The target is a phosphoribosyltransferase domain-containing protein from an unclassified member of the Nitrososphaerota; the sequence shown may be one domain of it.

Target sequence: MLADRIDAGIKLAEKLIHLKGQDCVVLGIPRGGIVVGDQVAKSLGCKLDVVISKKINPPGNREYAIGSIMPDGTVHWNYDVSAYLEGDYLEQEIEEKKAAVKDQLKKFRGKSDYNLKEKTVILVDDGIATGATVSVILKWLAKQMSHKVYVATPVVAADVYEEIKKNCDGVVALLIPTFFNAVSQFYEKFNEVEDKEVLNILSRHGN

Starting nanobody, numbered sequentially along the chain: DVQLQASGGGSVQAGGSLRLSCVASQNNFSLEWAGWYRQVPGSQRERVALILEDRIRYAGSVEGRFTISRDNAKNSIYLQMNNLKPEDSAVYYCRAYDGNFYWGQGTQVTVSS

Computed backbone of the complex, before any changes:
């Protein structure tokens, strides 16, 4: 049981201290991943930045995700979406969501561009249940010509852990449970993190 | 800009074969989402074959006769068309997604009786 995101981040950072001195960038997945990432970045003495994906929705249902998209158009599909390819829907949805993720990055970072070439990247979330968000981000990171890419999280489902390991240079976790219903299940305190808190944290790291 | 260069069209008698090629101009162009479409004048463009990640789909009218394949090292996709019929006559276009959607210029296939 983890006390809260700050405590979890401090403990997670202890497992990453061997990366201190490298040219590291911590990428937090908002919103909760920024709180955890803040502690990691502080401990390693490196930059903290934010990374965001957007859901791709089927026609007529904005609560359901058929995939995810990154700012450069990198996509990960949750399902076989071949049925949507005959018309213009998926093309229009992709363009809309690509623009939306760029706008949200501008809100948090002031820009949508990254410079991750030759960096040691540490991707951080507060918990990884299904891995869909991490998967699209790792696919995008594979294009960034970084030195190394690690995933760090306080808690990750055991099957997702094994899958993520195939797509990065290492996964660091505090808990790897076989039974995983929700991220909040592993925290004593798991309050909602607001955008204002994310912005405040990022500003302290020179963003 | 990325260009998709389609080739391999031509004239053939019914029952014959053709192999279409589509080459992407940029290095490291993604072919995870790519396919072949065809268009008869006055009709809508029809999807013939699709690769989406590791899945392949065919239009019912060509299944068993056409085979799509991908060679990432050559930045290419192919369409092997066997047992061609006059109704397969069309302009064939390749299409691919790599952050944006791109179309090839098309290659004419004409199948005579």
């Amino acid at each position: 049981m983890l006390a809260d995101r700050i405590d979890a981040g401090i403990k997670l950072a202890e497992k990453l201290i061997h990366l201190k001195g490298q040219d590291c960038v911590v990428l937090g997945i908002p919103r909760g991943g920024i709180v955890v990432g803040d502690q990691v970045a502080k401990s390693l003495g490196c930059k903290l930045d934010v990374v965001i994906s957007k859901k791709i929705n089927p026609p007529g249902n904005r609560e359901y995700a058929i995939g995810s998209i990154m700012p450069d158009g990198t996509v990960h599909w949750n399902y076989d979406v071949s049925a949507y390819l005959e018309g213009d829907y998926l093309e229009q949805e992709i363009e809309e969501k690509k623009a939306a993720v760029k706008d949200q990055l501008k809100k948090f970072r002031g820009k949508s561009d990254y410079n991750l070439k030759e960096k040691t990247v540490i991707l951080v979330d507060d918990g990884i249940a299904t891995g869909a968000t991490v998967s699209v981000i790792l696919k995008w990171l594979a294009k960034q010509m970084s030195h190394k890419v690690y995933v760090a999280t306080p808690v990750v489902a055991a099957d997702v852990y094994e899958e993520i390991k195939k797509n990065c240079d290492g996964v660091v976790a505090l808990l790897i449970p076989t039974f995983f219903n929700a991220v909040s299940q592993f925290y004593e305190k798991f309050n909602e993190v607001e955008d204002k808190e994310v912005l405040n944290i990022l500003s302290r790291h020179g963003n | 800009d990325v260009q998709l260069q389609a080739s391999g069209g031509g004239s053939v008698q019914a029952g014959g074969s053709l192999r279409l090629s589509c080459v992407a101009s940029q290095n490291n162009f993604s072919l995870e989402w790519a396919g072949w479409y065809r268009q008869v004048p006055g009709s809508q463009r029809e999807r013939v074959a699709l690769i989406l990640e590791d899945r392949i789909r065919y239009a019912g009218s060509v299944e068993g006769r056409f085979t799509i394949s991908r060679d990432n090292a050559k930045n290419s996709i192919y369409l092997q068309m066997n047992n061609l019929k006059p109704e397969d006559s069309a302009v064939y276009y390749c299409r691919a997604y790599d952050g944006n959607f791109y179309w090839g210029q098309g290659t004419q296939v004409t199948v005579s009786s």

The structures and the outcomes below are all computed; no experiment has yet tested any of these effects.

## Candidate 1: Arg57Asn

The first substitution is in CDR2 of the nanobody. Arg57 forms a salt bridge with the target's Asp80, and Asn57 replaces that long, charged side chain with a short, neutral one.

In silico, this candidate performs on a par with the starting design, so Arg57 stays. Asn57 has no steady contact with the target. The lost salt bridge therefore seems to contribute little in this context, perhaps because the rest of the interface holds without it.

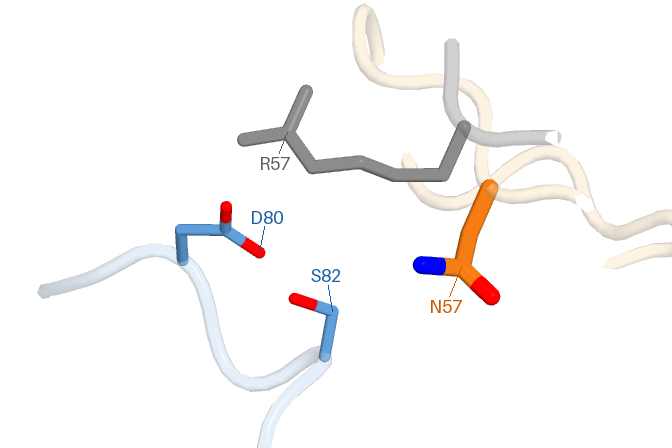
Close-up of Arg57Asn, with the old side chain in gray, the new one in orange and target residues Asp80 and Ser82 in blue. These views use one predicted model apiece and draw its polar contacts as dashes; only those that persist from model to model count as bonds in the text.

## Candidate 2: Phe101Tyr

Phe101 lies in CDR3, where its ring rests against Glu91 and Ile94 on a target helix. Tyr101 keeps the ring and adds a hydroxyl group.

The candidate underperforms the starting design in silico, and Phe101 is retained. Tyr101 still touches Glu91 but no longer reaches Ile94. A likely reason is that the added polar group suits this partly greasy spot less well than a plain ring.

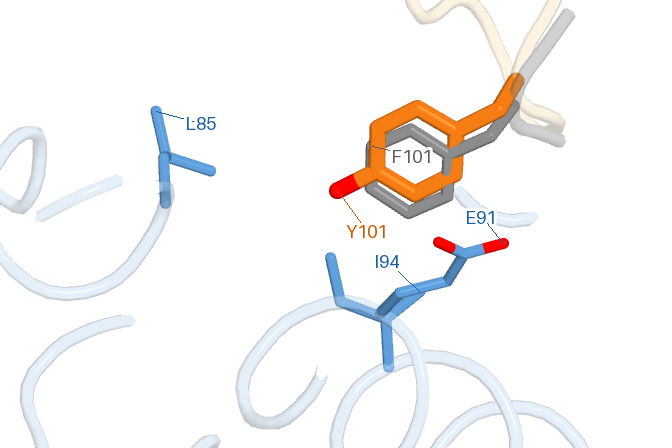
Close-up of Phe101Tyr beside target residues Leu85, Glu91 and Ile94.

## Candidate 3: Gly99Arg

Also in CDR3, Gly99 has no side chain to offer. Its one contact is a hydrogen bond from its own backbone to the target's Lys98. Arg99 adds a long, positively charged side chain.

This candidate outperforms the starting design in silico and becomes the current lead. The backbone hydrogen bond to Lys98 survives, while the new side chain lies against the target's Asp72 and Gly73. The neighboring Tyr97 gives up its packing on Gly73, and Arg99 sits near Lys143, a like charge. The gain probably reflects the new contact surface and the attraction between arginine and Asp72, which would have to outweigh that repulsion.

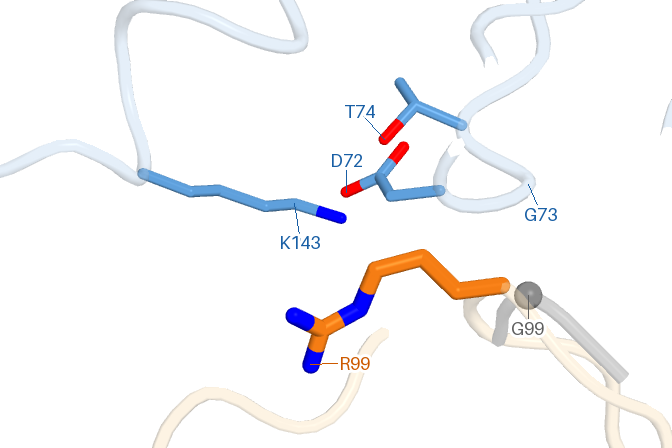
Close-up of Gly99Arg beside target residues Asp72, Gly73, Thr74 and Lys143.

## Candidate 4: Phe101Leu

With Arg99 in place, Phe101 packs on the target's Glu91. Leu101 is still hydrophobic, but smaller and without a ring.

The candidate underperforms the current lead in silico, so Phe101 remains. Leu101 keeps the contact with Glu91. Nearby, the binder's Trp33 gains packing on the target's Leu85 while Leu52 loses it. These contacts roughly balance and do not explain the result; the missing aromatic ring is a plausible cause.

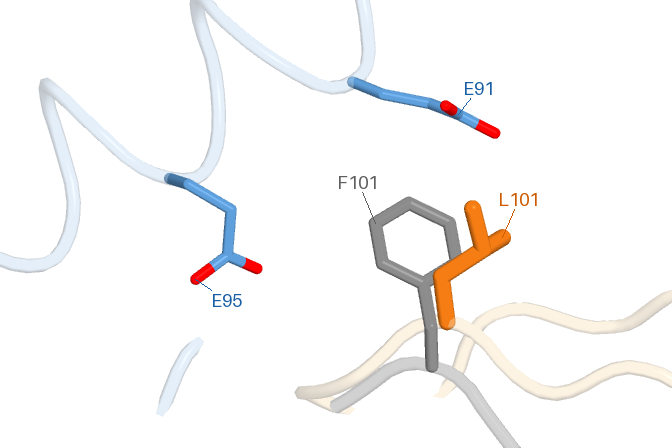
Close-up of Phe101Leu beside target residues Glu91 and Glu95.

## Candidate 5: Tyr97Ala/Phe101Met

Two CDR3 residues change together. The side chain of Tyr97 hydrogen-bonds to the backbone of the target's Gly73 and packs on Val75 and Ile94; Phe101 packs on Glu91. Ala97 is too small to replace the tyrosine, and Met101 is flexible and not aromatic.

In silico, the pair falls far below the current lead, which is unchanged. The model no longer places this binder on the target with any confidence, so there are no new contacts to interpret. Losing two aromatic side chains at once probably strips out too much of the CDR3 contact, though the shares of the two substitutions cannot be separated.

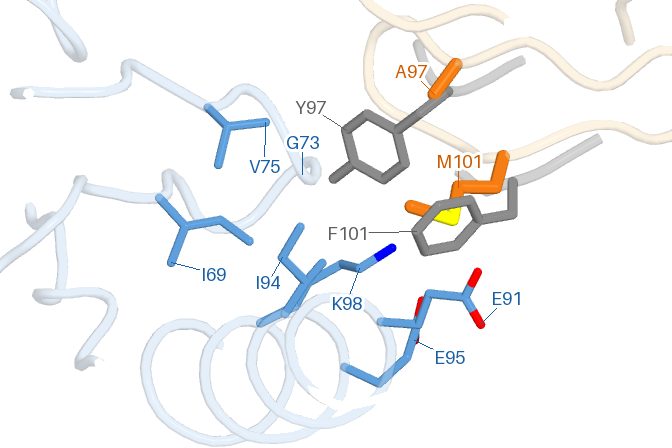
Close-up of Tyr97Ala/Phe101Met, laid onto the earlier design's pose, beside target residues including Gly73, Val75, Glu91 and Ile94.

## Candidate 6: Leu50Val/Phe101Ser

Leu50, in CDR2, packs on the target's Leu85, and Phe101 again covers Glu91. Val50 is a slightly smaller hydrophobic residue; Ser101 is small and polar.

The candidate underperforms the current lead by a wide margin in silico, and neither substitution is kept. Both new residues still touch their old partners. Elsewhere, Trp33 trades the target's Leu90 for Leu85, and the framework residue Arg47 loses a hydrogen bond to the backbone of Leu85. The pair gives up hydrophobic bulk at both positions, which may be the cause, but the result cannot be assigned to either one.

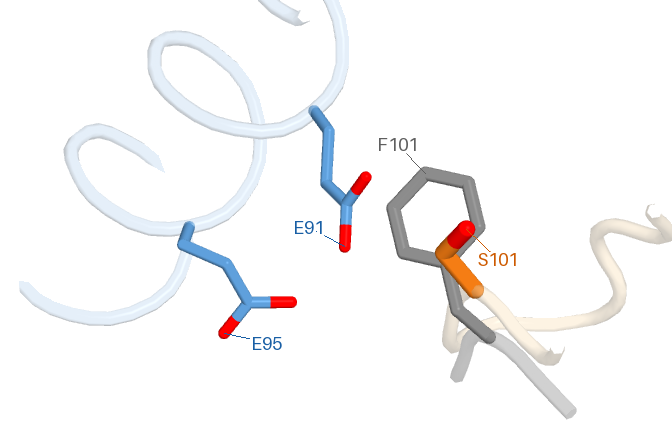
Close-up of Phe101Ser beside target residues Glu91 and Glu95.

## Candidate 7: Arg57Lys/Tyr97Phe

In the current lead, Arg57 hydrogen-bonds to and packs on the target's Ser82, having shifted from Asp80. Lys57 keeps the positive charge. At the other site, Phe97 keeps the ring of Tyr97 but lacks the hydroxyl group.

This candidate, too, lands far behind the current lead in silico, which stands. Lys57 makes only marginal contact with Ser82. Phe97 still packs on Val75 and Ile94 but cannot hydrogen-bond to the backbone of Gly73. Small packing gains by Trp33 and Phe101 do not compensate. The lost hydrogen bonds are a reasonable explanation, with the blame shared between two positions.

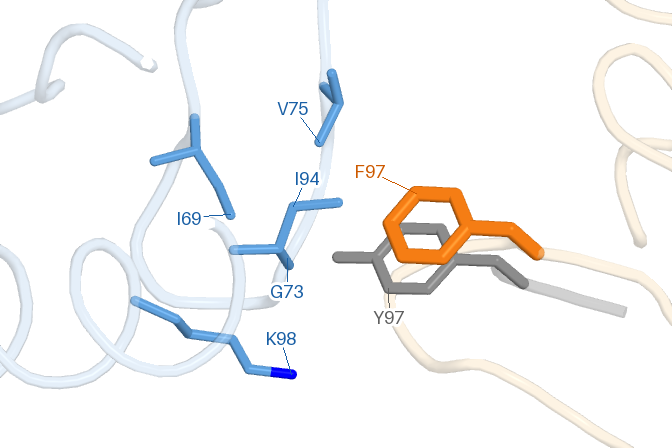
Close-up of Tyr97Phe beside target residues Ile69, Gly73, Val75, Ile94 and Lys98.

## Candidate 8: Arg99Ser

This substitution revisits position 99, where Arg99 packs on the target's Asp72 and Gly73. Ser99 is short and neutral, which also removes the like charge near Lys143.

The candidate underperforms the current lead in silico, and Arg99 stays. Ser99 hydrogen-bonds to the backbone of Asp72, touches Gly73 and preserves the backbone hydrogen bond to Lys98. Even so, relieving the repulsion does not pay. Arginine's greater reach and its charge opposite Asp72 probably matter more.

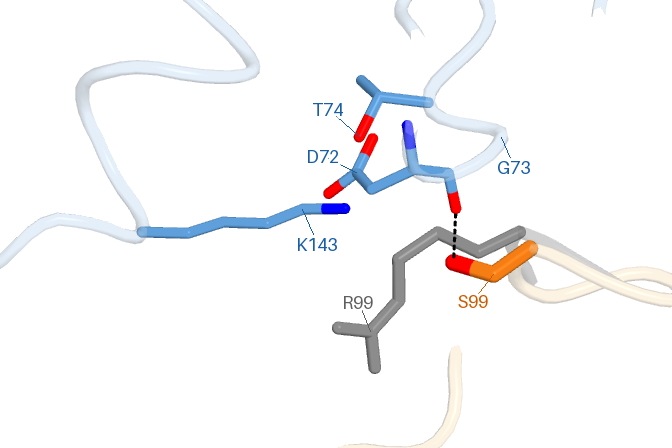
Close-up of Arg99Ser beside target residues Asp72, Gly73, Thr74 and Lys143.

## Candidate 9: Leu52Tyr

Leu52 sits in CDR2 and packs on the target's Val81 and Leu85. Tyr52 is larger, aromatic and partly polar.

In silico, the larger residue underperforms, and the current lead keeps Leu52. Tyr52 hydrogen-bonds to the target's Asp80 and packs on Asp80, Val81 and Ser82, but loses Leu85. It makes more contacts, yet the prediction is worse, perhaps because a compact, nonpolar side chain suits this hydrophobic patch better.

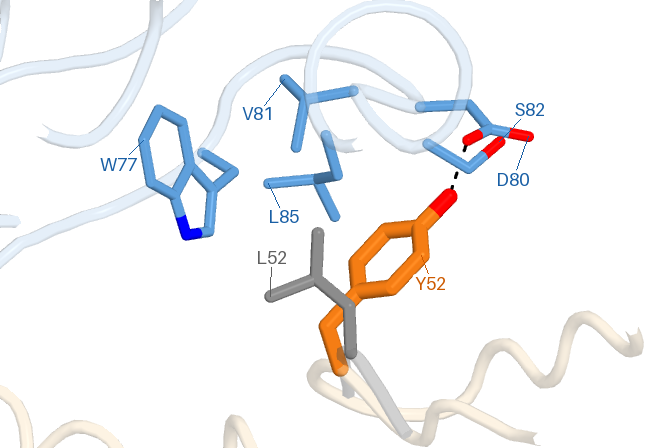
Close-up of Leu52Tyr beside target residues Trp77, Asp80, Val81, Ser82 and Leu85.

## Candidate 10: Arg55Ala

Arg55, another CDR2 residue, packs on the target's Asp80 and forms a salt bridge with it. Ala55 removes both the charge and most of the side chain.

This candidate outperforms the current lead in silico and takes its place. Ala55 packs on the target's Ser82, and the binder's Arg57 now packs on Leu85. Losing a salt bridge would not normally be expected to help, and the contacts explain the gain only in part. The inference is that the charge pair with Asp80 was worth little here.

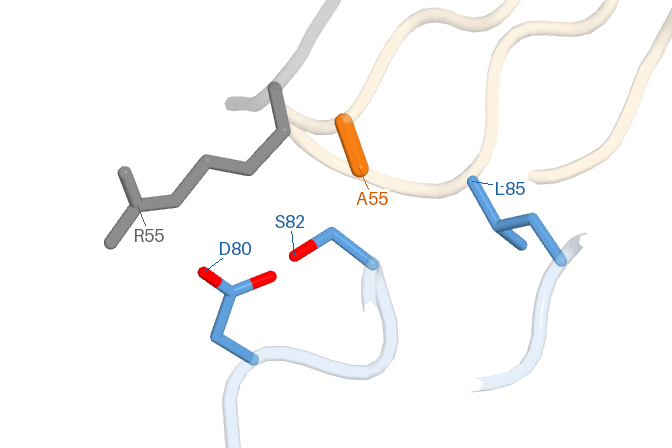
Close-up of Arg55Ala beside target residues Asp80, Ser82 and Leu85.

## Candidate 11: Ala55Tyr/Asn100Asp

Position 55 changes again, this time along with a CDR3 residue. Ala55 touches only Ser82, while Asn100 hydrogen-bonds to the target's Lys98. Tyr55 brings a large aromatic side chain, and Asp100 a negative charge.

Together they outperform the current lead in silico, and both are carried forward. Tyr55 hydrogen-bonds to the backbone of the target's Tyr79 and packs on Val81, Ser82 and Leu85. Asp100 forms a salt bridge with Lys98, although Glu95 is a like charge close by. Broader packing and a new opposite-charge pair both fit the gain, but nothing here separates their contributions.

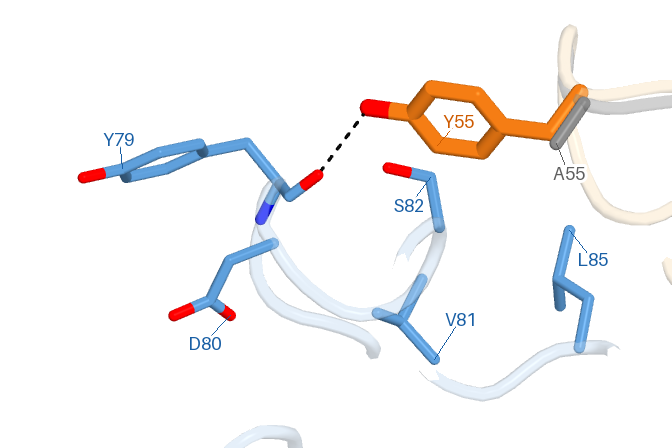
Close-up of Ala55Tyr beside target residues Tyr79, Asp80, Val81, Ser82 and Leu85.

## Candidate 12: Leu52Ile

In the new lead, Leu52 packs on the target's Trp77 and Leu85. Ile52 is the same size and equally nonpolar, but branched differently.

The candidate underperforms the current lead in silico, and by a large margin; Leu52 stays. Ile52 packs on Trp77 and Val81 but not Leu85. Around it, Tyr55 loses its hydrogen bond to the backbone of Tyr79, and Trp33 loses Glu91. With size and polarity matched, side-chain shape is the likely culprit.

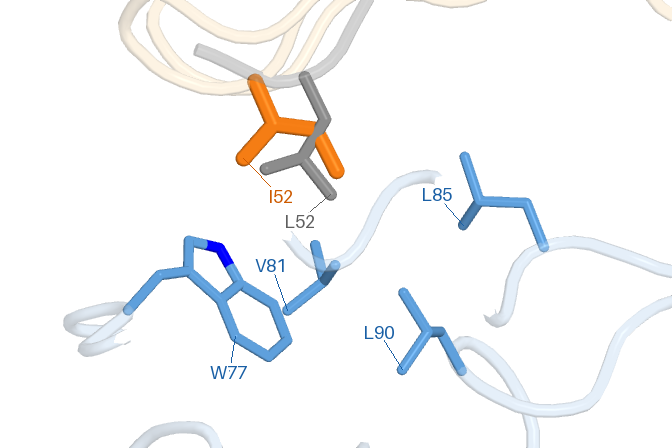
Close-up of Leu52Ile beside target residues Trp77, Val81, Leu85 and Leu90.

## Candidate 13: Phe101Lys

Phe101 still packs on the target's Glu91. Lys101 offers that glutamate an opposite charge in place of a ring.

In silico, the candidate falls far short of the current lead, and Phe101 is kept. The model finds no reliable placement for the variant, so no new contacts can be read. An opposite charge apparently does not make up for the lost aromatic surface.

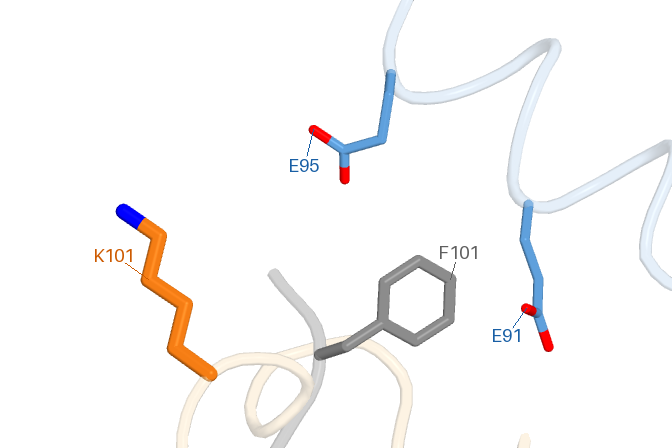
Close-up of Phe101Lys, laid onto the earlier design's pose, beside target residues Glu91 and Glu95.

## Candidate 14: Arg95Leu

Arg95, at the start of CDR3, forms a salt bridge with the same target residue, Glu91. Leu95 is nonpolar and uncharged.

The substitution underperforms badly in silico, leaving the current lead as it was. Leu95 makes no steady contact with the target, and Tyr55 loses its packing on Leu85. The simplest reading is that Glu91 is left without its charge partner.

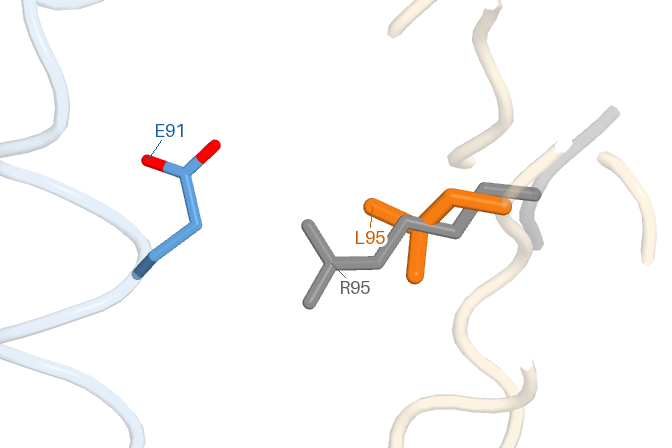
Close-up of Arg95Leu beside target residue Glu91.

## Candidate 15: Arg57Ala

In the current lead, the side chain of Arg57 hydrogen-bonds to the backbone of the target's Ser82 and packs on Leu85. Ala57 is too short to do the same.

It underperforms the current lead by a wide margin in silico, so Arg57 remains. Ala57 only grazes Leu85, and Tyr55 loses its hydrogen bond to the backbone of Tyr79, though Leu52 gains packing on Val81. Asn57 cost nothing in the starting design, but there Arg57 paired only with Asp80; its value probably grew with its new contacts.

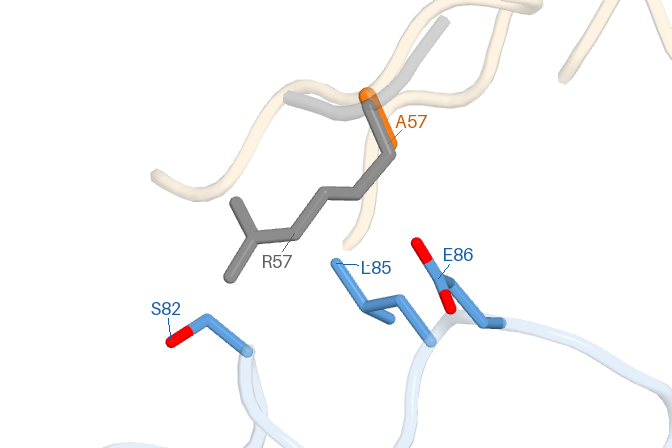
Close-up of Arg57Ala beside target residues Ser82, Leu85 and Glu86.

## The final design

The lead from candidate 11 is the overall best. It carries Arg55Tyr, Gly99Arg and Asn100Asp relative to the starting design, and outperforms it by a wide margin in silico.

Final nanobody sequence: DVQLQASGGGSVQAGGSLRLSCVASQNNFSLEWAGWYRQVPGSQRERVALILEDYIRYAGSVEGRFTISRDNAKNSIYLQMNNLKPEDSAVYYCRAYDRDFYWGQGTQVTVSS

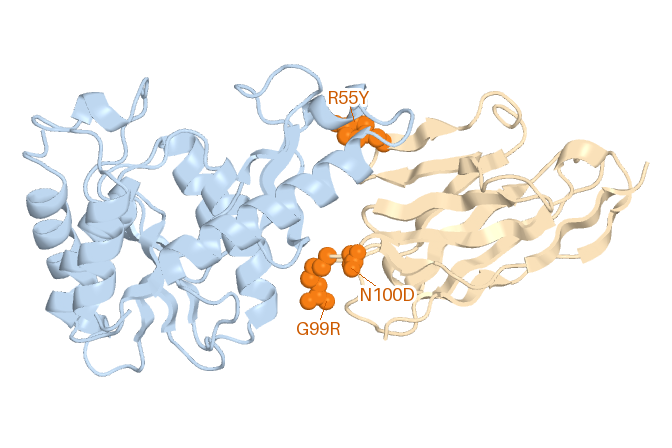
The whole final complex, with the target in pale blue, the binder in pale orange and the side chains that differ from the start as orange spheres.

## What this target wants from a binder

The predictions favor a hydrophobic CDR2 surface against the target's Trp77, Val81 and Leu85. Position 52 wants leucine itself: both tyrosine and isoleucine do worse. At position 55, alanine beats arginine, and tyrosine looks better still, though it arrived together with Asp100. Arg57 becomes worth keeping once it reaches Ser82 and Leu85.

In CDR3, position 101 calls for phenylalanine. Tyrosine, leucine and lysine each do worse alone, as do methionine and serine in pairs. Arg95 should stay to answer Glu91, and position 99 favors arginine beside Asp72 over glycine or serine. Asp100 opposite Lys98 is promising but not isolated. Tyr97 appears valuable for its ring and its hydrogen bond to Gly73, although it was changed only in pairs. Trp33, Glu32 and Asp98 also make contacts in the final model, but none was varied.

What to avoid is trimming the aromatic side chains of CDR3, removing the charge opposite Glu91, or assuming that every salt bridge helps: the one from Arg55 to Asp80 proved dispensable in the predictions.